Computed variants of an antibody Fv against a bacterial methyltransferase

The target is a methyltransferase from Bacteria, and the sequence studied may be only one domain of it. The binder is an antibody Fv, a paired heavy-chain and light-chain variable region. Structures and binding effects alike are computed here; they are plausible, but nothing has been measured. Each chain is numbered sequentially from its first residue.

The target sequence is: MSNDTATATTTQSTWVASGPAGAVGSIHRTGDGFAIRVGREADYHGAYPTLDVAKRAMHAALGPGADRPEFTEH

The starting design is: VH: EVQLVESGGGLVQPGGSLRLSCAASGFTLGWYNMHWVRQAPGQGLEWVAYIYALLGETSYADSVKGRFTISADTSKNTAYLQMNSLRAEDTAVYYCARLTVRIDSSGSPSKRFYWGQGTLVTVSS VL: DIQMTQSPSSLSASVGDRVTITCRASQSSISSFAWYQQKPGKAPKLLIYSATNLESGVPSRFSGSRSGTDFTLTISSLQPEDFATYYCQQHSSSTSILTFGQGTKVEIK

Predicted structure:
Amino acid sequence: MSNDTATATTTQSTWVASGPAGAVGSIHRTGDGFAIRVGREADYHGAYPTLDVAKRAMHAALGPGADRPEFTEH
Amino acid sequence: EVQLVESGGGLVQPGGSLRLSCAASGFTLGWYNMHWVRQAPGQGLEWVAYIYALLGETSYADSVKGRFTISADTSKNTAYLQMNSLRAEDTAVYYCARLTVRIDSSGSPSKRFYWGQGTLVTVSS
Amino acid sequence: DIQMTQSPSSLSASVGDRVTITCRASQSSISSFAWYQQKPGKAPKLLIYSATNLESGVPSRFSGSRSGTDFTLTISSLQPEDFATYYCQQHSSSTSILTFGQGTKVEIK
Repeated sequence: MSNDTATATTTQSTWVASGPAGAVGSIHRTGDGFAIRVGREADYHGAYPTLDVAKRAMHAALGPGADRPEFTEH
Repeated sequence: EVQLVESGGGLVQPGGSLRLSCAASGFTLGWYNMHWVRQAPGQGLEWVAYIYALLGETSYADSVKGRFTISADTSKNTAYLQMNSLRAEDTAVYYCARLTVRIDSSGSPSKRFYWGQGTLVTVSS
Repeated sequence: DIQMTQSPSSLSASVGDRVTITCRASQSSISSFAWYQQKPGKAPKLLIYSATNLESGVPSRFSGSRSGTDFTLTISSLQPEDFATYYCQQHSSSTSILTFGQGTKVEIK
């Protein structure tokens, strides 16, 4: 159960994705959705409608067979 | 620095095919939402297609569905627009554009599109 | 789909004039709205992002505003280099597509 689409609006703006060797990226709220930043890219990308979809996009960005990252609110 | 360079435009007869390329540098293209937008001579801007490569999602304007295919090749850091069954009304400058989100120092997000220079497609007998 | 109705389609103005261009969205769910300037033979140039924010390097005579589904670009004192075509553009996470207004050609009087 990796799908956390809570019905309550979260007040958090940023989530850090952590893999086995540390941070692998982050997610930022964009008003109407979410954007992700993978690794040390300068810019965020995406227009994901929910945090759950953004988390799936982050996982996909890590490549086939990668462990799901842990997401920490900030 | 970020660059998008379109190529592959030219003169083609109705019913013909062309493949446009959007070569990217300065970022990993496969991680970004990429768009094609066209502008017919003397006309406004018309969205054509997008690709969300990370989710495997594509979408097309009704005017091109079934004829155009957007794709990306991550090993070449390039997006493509395969255009088949071309018609005179497809004559246009074709731009690729990258969607980004900038988070300013106050934490406020904004969406930005970076545009390439365009490549001209002329569909004429 | 969200449709953008831009007006006027063209206007004639003199240097120094205040120019106002409007776009109306068919829905209020727009989260990203921009104004672009385009000169012949060139790609569109971003002027205003997030409806009201001036892009870096754009002169302060340009400003944007929003009231509900109505978006406005204002040029407070038109300069010779401002004769161009202007487009509004929206994007939202729910539709994921770009929608543009029809354009406003600003011509010298």

The site combines strand residues (His28, Thr30, Gly33, Ala35, Val38), a helix face (Val53, Arg56, Ala57, Ala60, Ala61) and the loops between them. Its chemistry is mixed: Asp32, Glu41 and Asp43 are acidic, the alanines offer a small greasy surface, and Tyr44, His45 and Tyr48 add aromatic rings. In the starting model, heavy-chain Trp31 lies against Val38, Glu41 and His45, Leu54 and Leu55 meet the helix, and Val101 sits among Thr30, Ala35 and Tyr44. Light-chain Ser31 and Ser93 hydrogen-bond to Asp32. This design is the first template, and each variant is compared with the template of its moment.

(1) The first variant carries heavy-chain W31F/N33G/V101L/K111Y. In the template, Trp31 packs as described and its backbone hydrogen-bonds to His45; Asn33 grazes Gly46, Ala47 and Tyr48; Val101 also pairs backbone to backbone with Tyr44; and Lys111 forms a salt bridge with target Asp32. The predicted call is far worse, and the template stays. No reliable placement of the variant emerges, so its contacts cannot be read. Losing the positive charge opposite Asp32 may contribute, but the four mutations are not separated.

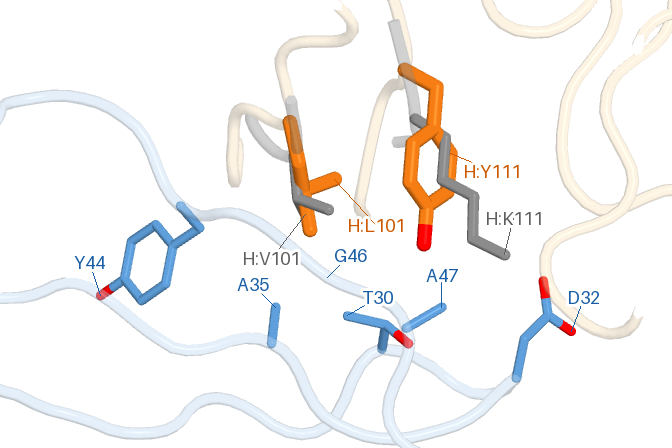
Close-up of heavy-chain V101L/K111Y, with target residues Thr30, Asp32, Ala35, Tyr44, Gly46 and Ala47. Here and below, any dashes link polar atoms that lie close in one sampled model; only those that persist from model to model count as bonds in the text.

(2) The next variant combines heavy-chain L54Y/L55M/L99H with light-chain S93L. Leu54 packs on target Ala61, Leu55 on Tyr48 and Ala57, and Leu99 grazes Gly46 and Ala47, while light-chain Ser93 hydrogen-bonds to Asp32 through both backbone and side chain. The model says that this set greatly weakens the interface with the target, so it is not carried forward. The binding pose is again too uncertain to interpret. Leucine at light-chain position 93 cannot replace the serine side chain's hydrogen bond to Asp32, which is one possible factor among four.

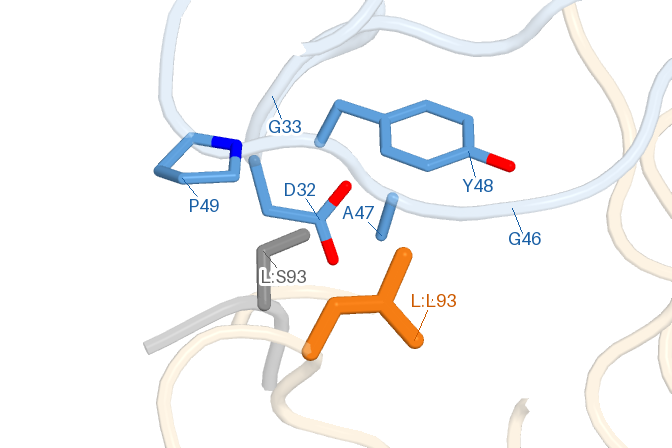
Close-up of light-chain S93L, with target residues Asp32, Gly33, Gly46, Ala47, Tyr48 and Pro49.

(3) This variant pairs heavy-chain R98Y with light-chain S92T. Arg98 forms a salt bridge with target Asp43, and Ser92 only grazes Asp32. With both mutations in place, the target is predicted to be engaged about as well as by the running best, and the template is kept. Tyr98 has no lasting contact with the target, and Thr92 grazes Asp32 as serine did. The Asp43 salt bridge therefore seems to contribute little, unless the second mutation offsets its loss.

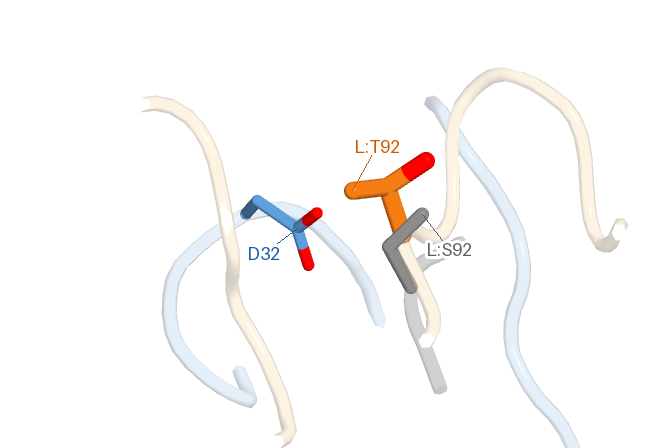
Close-up of light-chain S92T, with target residue Asp32.

(4) Heavy-chain L54N/L99E changes two leucines, one packed on target Ala61 and the other skimming Gly46 and Ala47. The predicted call is worse, and both leucines remain in the template. The variant's own pose is not dependable, so no new contacts are assigned. Polar asparagine and charged glutamate probably suit these alanine-lined surfaces less well than leucine, though the pair does not show which mutation matters more.

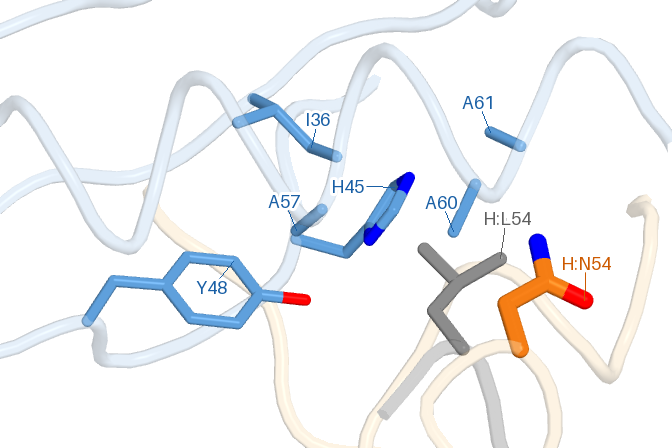
Close-up of heavy-chain L54N, the variant superposed on the earlier design's pose, with target residues Ile36, His45, Tyr48, Ala57, Ala60 and Ala61.

(5) Heavy-chain W31F is now made alone. Trp31 packs on target Val38, Glu41 and His45, and its backbone hydrogen-bonds to His45. The model says that the mutation leaves the interface with the target essentially intact, and the template keeps its tryptophan. Phe31 still packs on Glu41 and His45 and reaches Ala61, but loses Val38 and the backbone bond. A smaller aromatic ring appears to be an adequate substitute here.

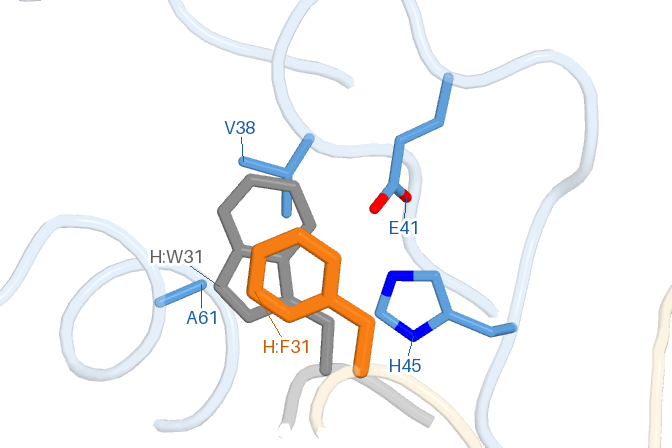
Close-up of heavy-chain W31F, with target residues Val38, Glu41, His45 and Ala61.

(6) Light-chain I30S is also a single mutation, at a CDR-L1 residue with no lasting contact with the target. With Ser30 in place, the target is predicted to be engaged better than by the running best, and this variant becomes the template. Ser30 makes no steady contact either. Elsewhere, heavy-chain Leu99 now packs on Ala47, while light-chain Ser31 loses its contacts with Asp32 and Ser93 its packing on Ala47. These changes do not clearly explain the gain.

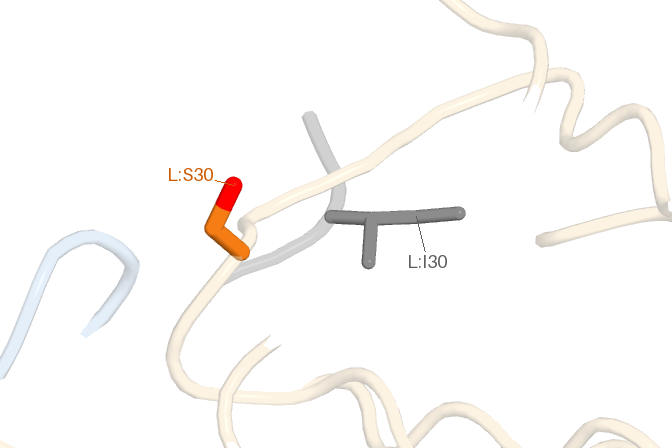
Close-up of light-chain I30S, the old binder superposed on the new pose, with no target residue close enough to be drawn.

(7) This variant carries heavy-chain W31F/L54M/V101M/K111M. In the new template, Trp31 packs on target Val38, His45 and Ala61, Leu54 on Ala60 and Ala61, and Val101 on Ala35 and Tyr44, while Lys111 pairs with Asp32. The predicted call is far worse, and none of the four is kept. Phe31 loses Val38, Met54 loses Ala61, and Met101 trades its side-chain packing for Ala47. Met111 only grazes Asp32; being uncharged, it cannot form the salt bridge, a likely but unisolated cost.

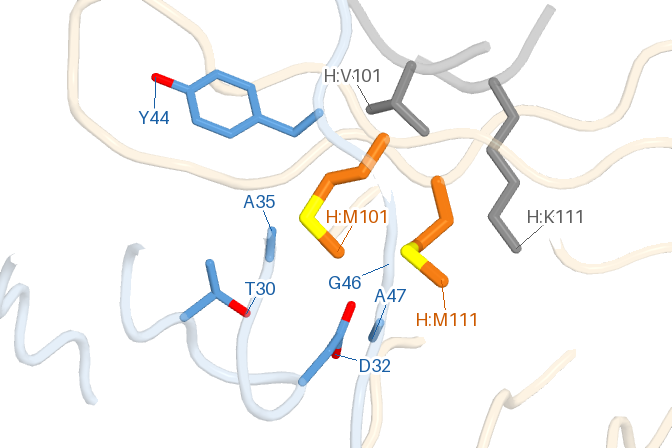
Close-up of heavy-chain V101M/K111M, with target residues Thr30, Asp32, Ala35, Tyr44, Gly46 and Ala47.

(8) Heavy-chain W31R/V101I follows. Trp31 packs on target Val38, His45 and Ala61, with a backbone hydrogen bond to His45; Val101 packs on Ala35 and Tyr44 and pairs with the Tyr44 backbone. The model says that the double mutation strengthens the interface with the target, and both changes enter the template. Arg31 keeps the backbone bond and adds a salt bridge with Glu41, while Ile101 retains every contact of valine. The new pairing of opposite charges is the plausible source of the gain, although the mutations are not tested apart.

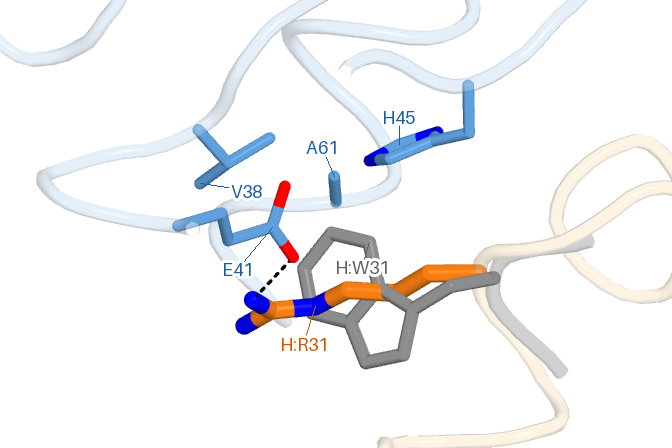
Close-up of heavy-chain W31R, with target residues Val38, Glu41, His45 and Ala61.

(9) Heavy-chain N33L/Y52R alters two neighbouring sites. Asn33 packs on target Gly46 and Tyr52 on Tyr48. With both in place, the target is predicted to be engaged better than by the running best, and the pair is carried forward. Leu33 has no lasting contact in this model, whereas Arg52 stays against Tyr48 and its side chain hydrogen-bonds to the backbone of Ala47. Ile101 also reaches Thr30 and Ala47. The added polar contact may help, but the two contributions remain mixed.

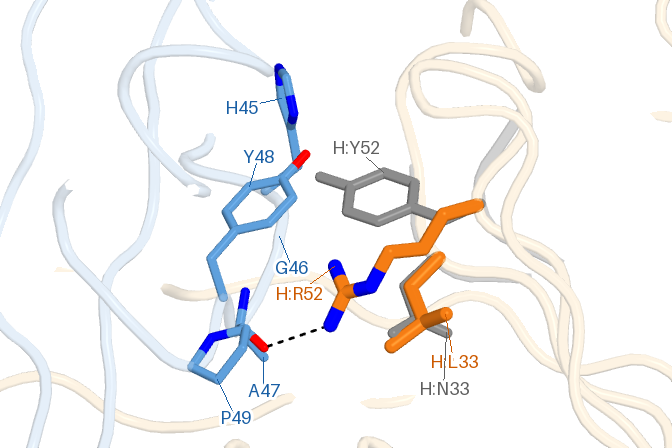
Close-up of heavy-chain N33L/Y52R, with target residues His45, Gly46, Ala47, Tyr48 and Pro49.

(10) This variant joins heavy-chain R52I/L55I/P109Y to light-chain S96G. Arg52 packs on target Tyr48 and bonds to the Ala47 backbone, Leu55 packs on Tyr48, Arg56 and Ala57, Pro109 touches Thr30, and light-chain Ser96 grazes Ala47. The predicted call is better, and all four mutations join the template. The pose shifts. Ile52 keeps Tyr48, Ile55 keeps only Arg56, and Gly96 makes no steady contact. Tyr109 packs on Thr30 and its side chain adds a hydrogen bond to the Gly31 backbone, a possible advantage over proline, though no single mutation can be credited.

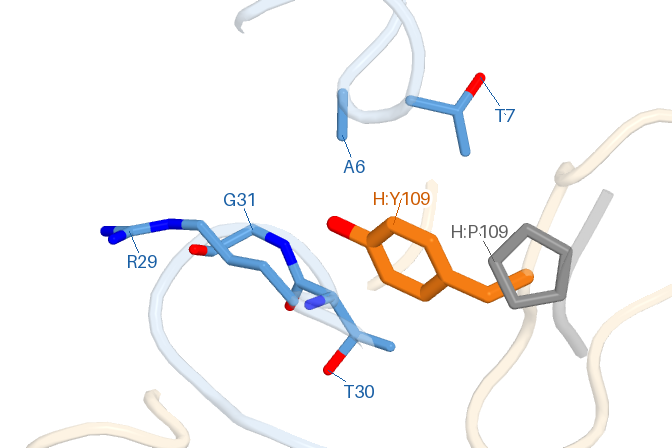
Close-up of heavy-chain P109Y, with target residues Ala6, Thr7, Arg29, Thr30 and Gly31.

(11) Heavy-chain I55L/Y109P restores two earlier residues. Ile55 packs on target Arg56, while Tyr109 packs on Thr30 and bonds to the Gly31 backbone. The model says that this reversal greatly weakens the interface with the target, and the template is unchanged. Leu55 regains Ala57, but Pro109 keeps only Thr30, and light-chain Ser94 loses hydrogen bonds to Asp32. Proline has no side-chain group to replace tyrosine's hydrogen bond, which fits the loss without separating the two positions.

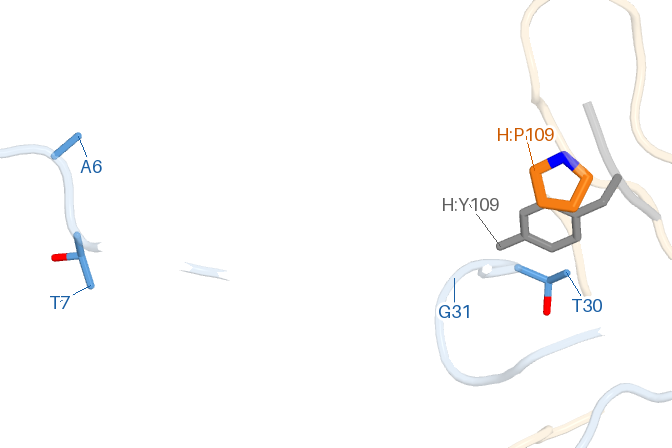
Close-up of heavy-chain Y109P, with target residues Ala6, Thr7, Thr30 and Gly31.

(12) Heavy-chain G107H is a single mutation in CDR-H3, at a glycine with no steady contact with the target. With histidine in place, the target is predicted to be engaged about as well as by the running best, so Gly107 stays. His107 forms a backbone-to-backbone hydrogen bond with target Thr11. This additional contact brings no clear predicted benefit, and the contacts do not show why.

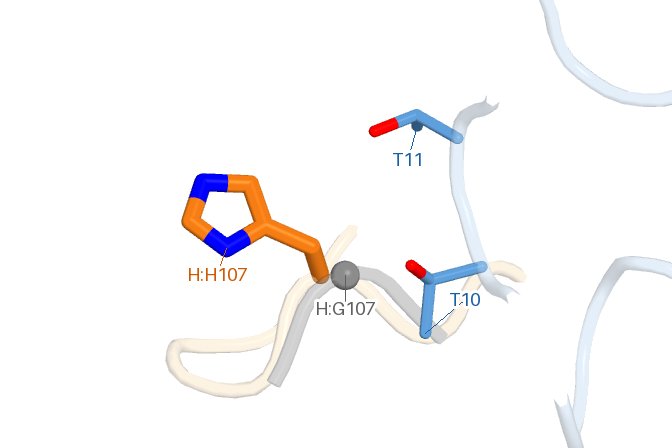
Close-up of heavy-chain G107H, with target residues Thr10 and Thr11.

(13) Light-chain S94D, again made alone, replaces a serine that packs on target Asp32 and hydrogen-bonds to it through both backbone and side chain. The predicted call is far worse, and serine is retained. Asp94 merely skims Asp32 and Pro49. Heavy-chain Lys111 gains a salt bridge with Asp32, but Tyr109 loses its bond to the Gly31 backbone. Two negative charges facing each other probably repel, which suits the loss of the serine's contacts.

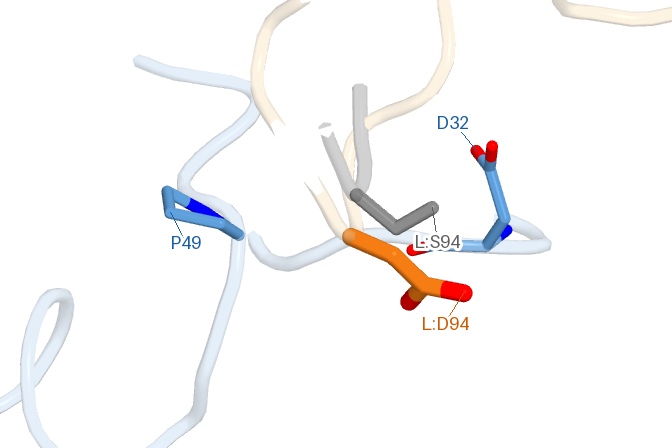
Close-up of light-chain S94D, with target residues Asp32 and Pro49.

(14) Heavy-chain R31D/I55P/L99S is combined with light-chain S93T. Arg31 forms the salt bridge with target Glu41 and packs on Val38, His45 and Ala61; Ile55 lies on Arg56, Leu99 on Gly46, and light-chain Ser93 on Asp32 with a backbone hydrogen bond. The model says that the set greatly weakens the interface with the target, and it is set aside. No trustworthy pose is available for the new side chains. Aspartate at position 31 would place a negative charge near Glu41, a likely penalty, but its share is unknown.

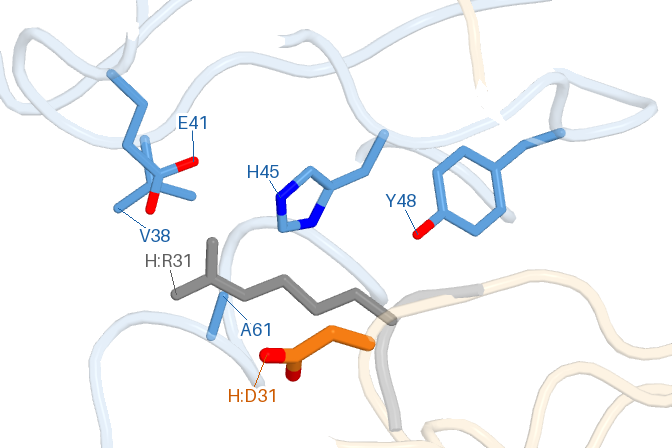
Close-up of heavy-chain R31D, with target residues Val38, Glu41, His45, Tyr48 and Ala61.

(15) Heavy-chain Y50K/T100Y changes two peripheral residues: Tyr50 grazes target Pro49 and Thr100 grazes Gly46. With both in place, the target is predicted to be engaged worse than by the running best, and neither is adopted. Lys50 has no lasting contact and Tyr100 only brushes Asp43. Elsewhere, Arg31 loses Ala61 and Ile101 loses Ala47, while Leu54 and Ile55 gain Ala57. The reduced packing around Ile101 may matter, but the contacts give no decisive reason.

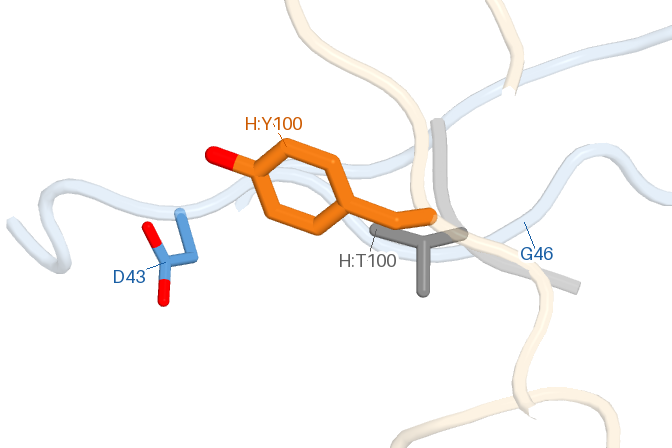
Close-up of heavy-chain T100Y, with target residues Asp43 and Gly46.

(16) Heavy-chain R31Y/L33T/Y50F is joined by light-chain S94V. Arg31 holds target Glu41, Leu33 packs on Gly46 and Tyr48, Tyr50 grazes Pro49, and Ser94 is hydrogen-bonded to Asp32. The predicted call is far worse, and the template stands. The pose shifts: Tyr31 keeps His45 and Ala61 without the salt bridge, Thr33 barely meets Gly46, Phe50 makes no steady contact, and Val94 only skims Asp32 and Pro49. Valine cannot supply a side-chain hydrogen bond to Asp32, one likely part of a combined loss.

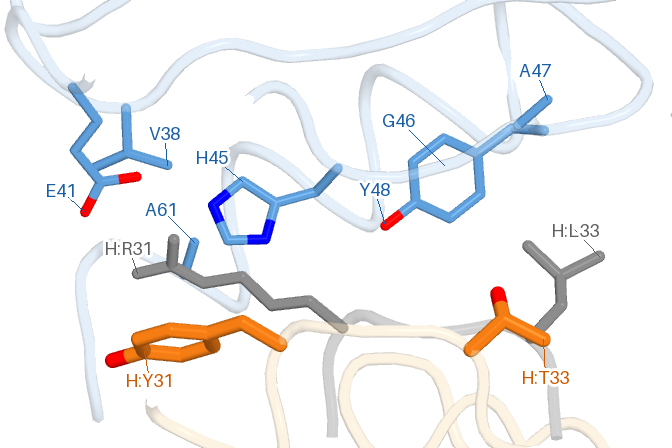
Close-up of heavy-chain R31Y/L33T, with target residues Val38, Glu41, His45, Gly46, Ala47, Tyr48 and Ala61.

(17) Heavy-chain G107N/Y109Q returns to CDR-H3, where Gly107 has no steady contact and Tyr109 packs on target Thr30 and bonds to the Gly31 backbone. The model says that the pair greatly weakens the interface with the target, and it is not carried forward. Asn107 grazes His28. Gln109 still packs on Thr30 but loses the Gly31 bond, and in the shifted pose Ile101 leaves Tyr44. Glutamine is polar but lacks an aromatic ring, which may make it a poorer substitute, although Asn107 could share the blame.

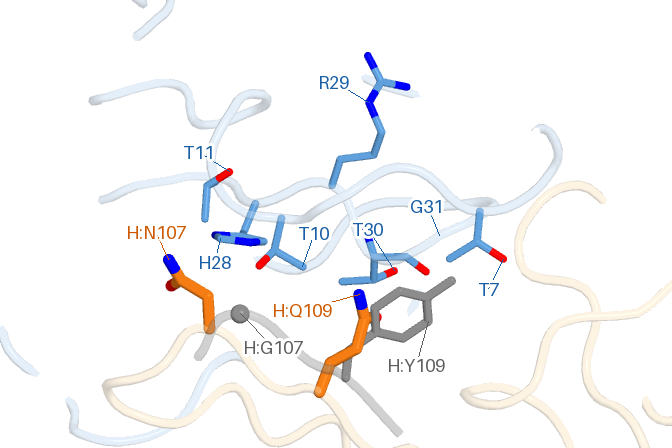
Close-up of heavy-chain G107N/Y109Q, with target residues Thr7, Thr10, Thr11, His28, Arg29, Thr30 and Gly31.

(18) Light-chain S92Y is a single mutation of a serine hydrogen-bonded to target Asp32. With tyrosine in place, the target is predicted to be engaged about as well as by the running best, and serine remains. Tyr92 only grazes Asp32, while light-chain Arg66 now packs on Ala6. The neighbouring Ser93 and Ser94 also contact Asp32 in the template, which may be why losing this one bond costs little.

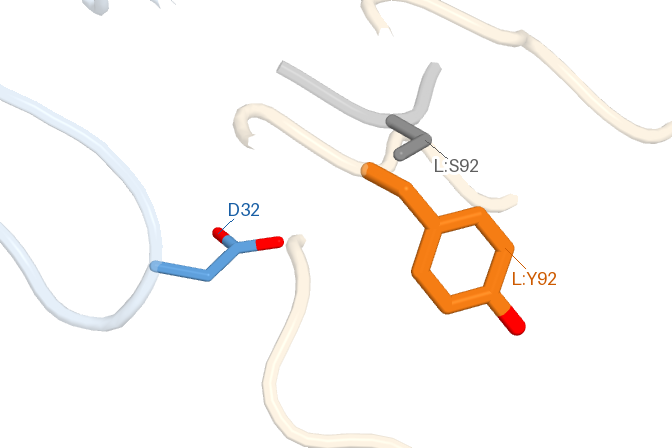
Close-up of light-chain S92Y, with target residue Asp32.

The best design overall is therefore the tenth variant, predicted to bind far better than the starting design. It carries heavy-chain W31R/N33L/Y52I/L55I/V101I/P109Y and light-chain I30S/S96G.

The final design is: VH: EVQLVESGGGLVQPGGSLRLSCAASGFTLGRYLMHWVRQAPGQGLEWVAYIIALIGETSYADSVKGRFTISADTSKNTAYLQMNSLRAEDTAVYYCARLTIRIDSSGSYSKRFYWGQGTLVTVSS VL: DIQMTQSPSSLSASVGDRVTITCRASQSSSSSFAWYQQKPGKAPKLLIYSATNLESGVPSRFSGSRSGTDFTLTISSLQPEDFATYYCQQHSSSTGILTFGQGTKVEIK

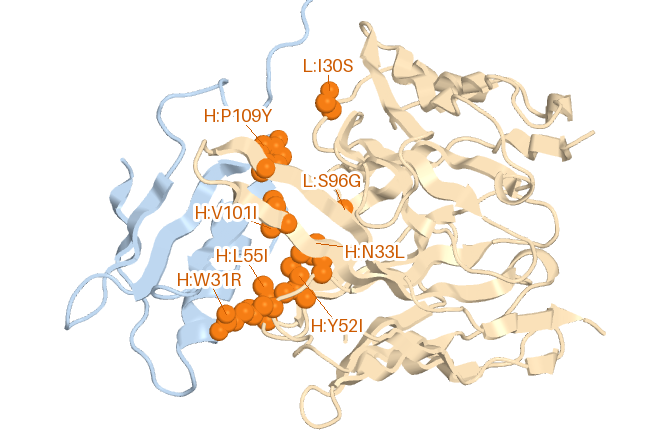
The whole final complex, with the target in pale blue, the binder in pale orange, and the side chains that differ from the start as orange spheres.

What this target wants from a binder, as far as the predictions go, is a greasy centre with well-placed polar contacts around it. At the centre, heavy-chain Ile101 packs among Thr30, Ala35, Tyr44, His45, Gly46 and Ala47. The predictions favor a branched aliphatic residue there; leucine and methionine appear only in losing combinations, so their own effects are uncertain. Leu54 against Ala60 and Ala61, and Leu99 against Gly46, likewise favor staying hydrophobic, since every set that replaces them loses. Leu33 and Ile52 add aliphatic packing near Tyr48, and Ile55 meets Arg56, again with support only from combined mutations.

Around this centre, charge and hydrogen bonding matter. At heavy-chain position 31, arginine pairs with Glu41 and is the favored choice; tryptophan and phenylalanine perform alike in the original design, and aspartate is best avoided. Tyr109 is favored for combining contact with Thr30 and a bond to the Gly31 backbone, while proline and glutamine fare far worse in paired changes.

The clearest light-chain lesson comes from Ser94: aspartate alone brings a large predicted loss beside Asp32. Small, uncharged, hydrogen-bonding side chains suit this spot, and keeping Ser93 is prudent. Position 92 is more tolerant. Finally, light-chain I30S is predicted to help without touching the target, so contacts alone do not account for every gain.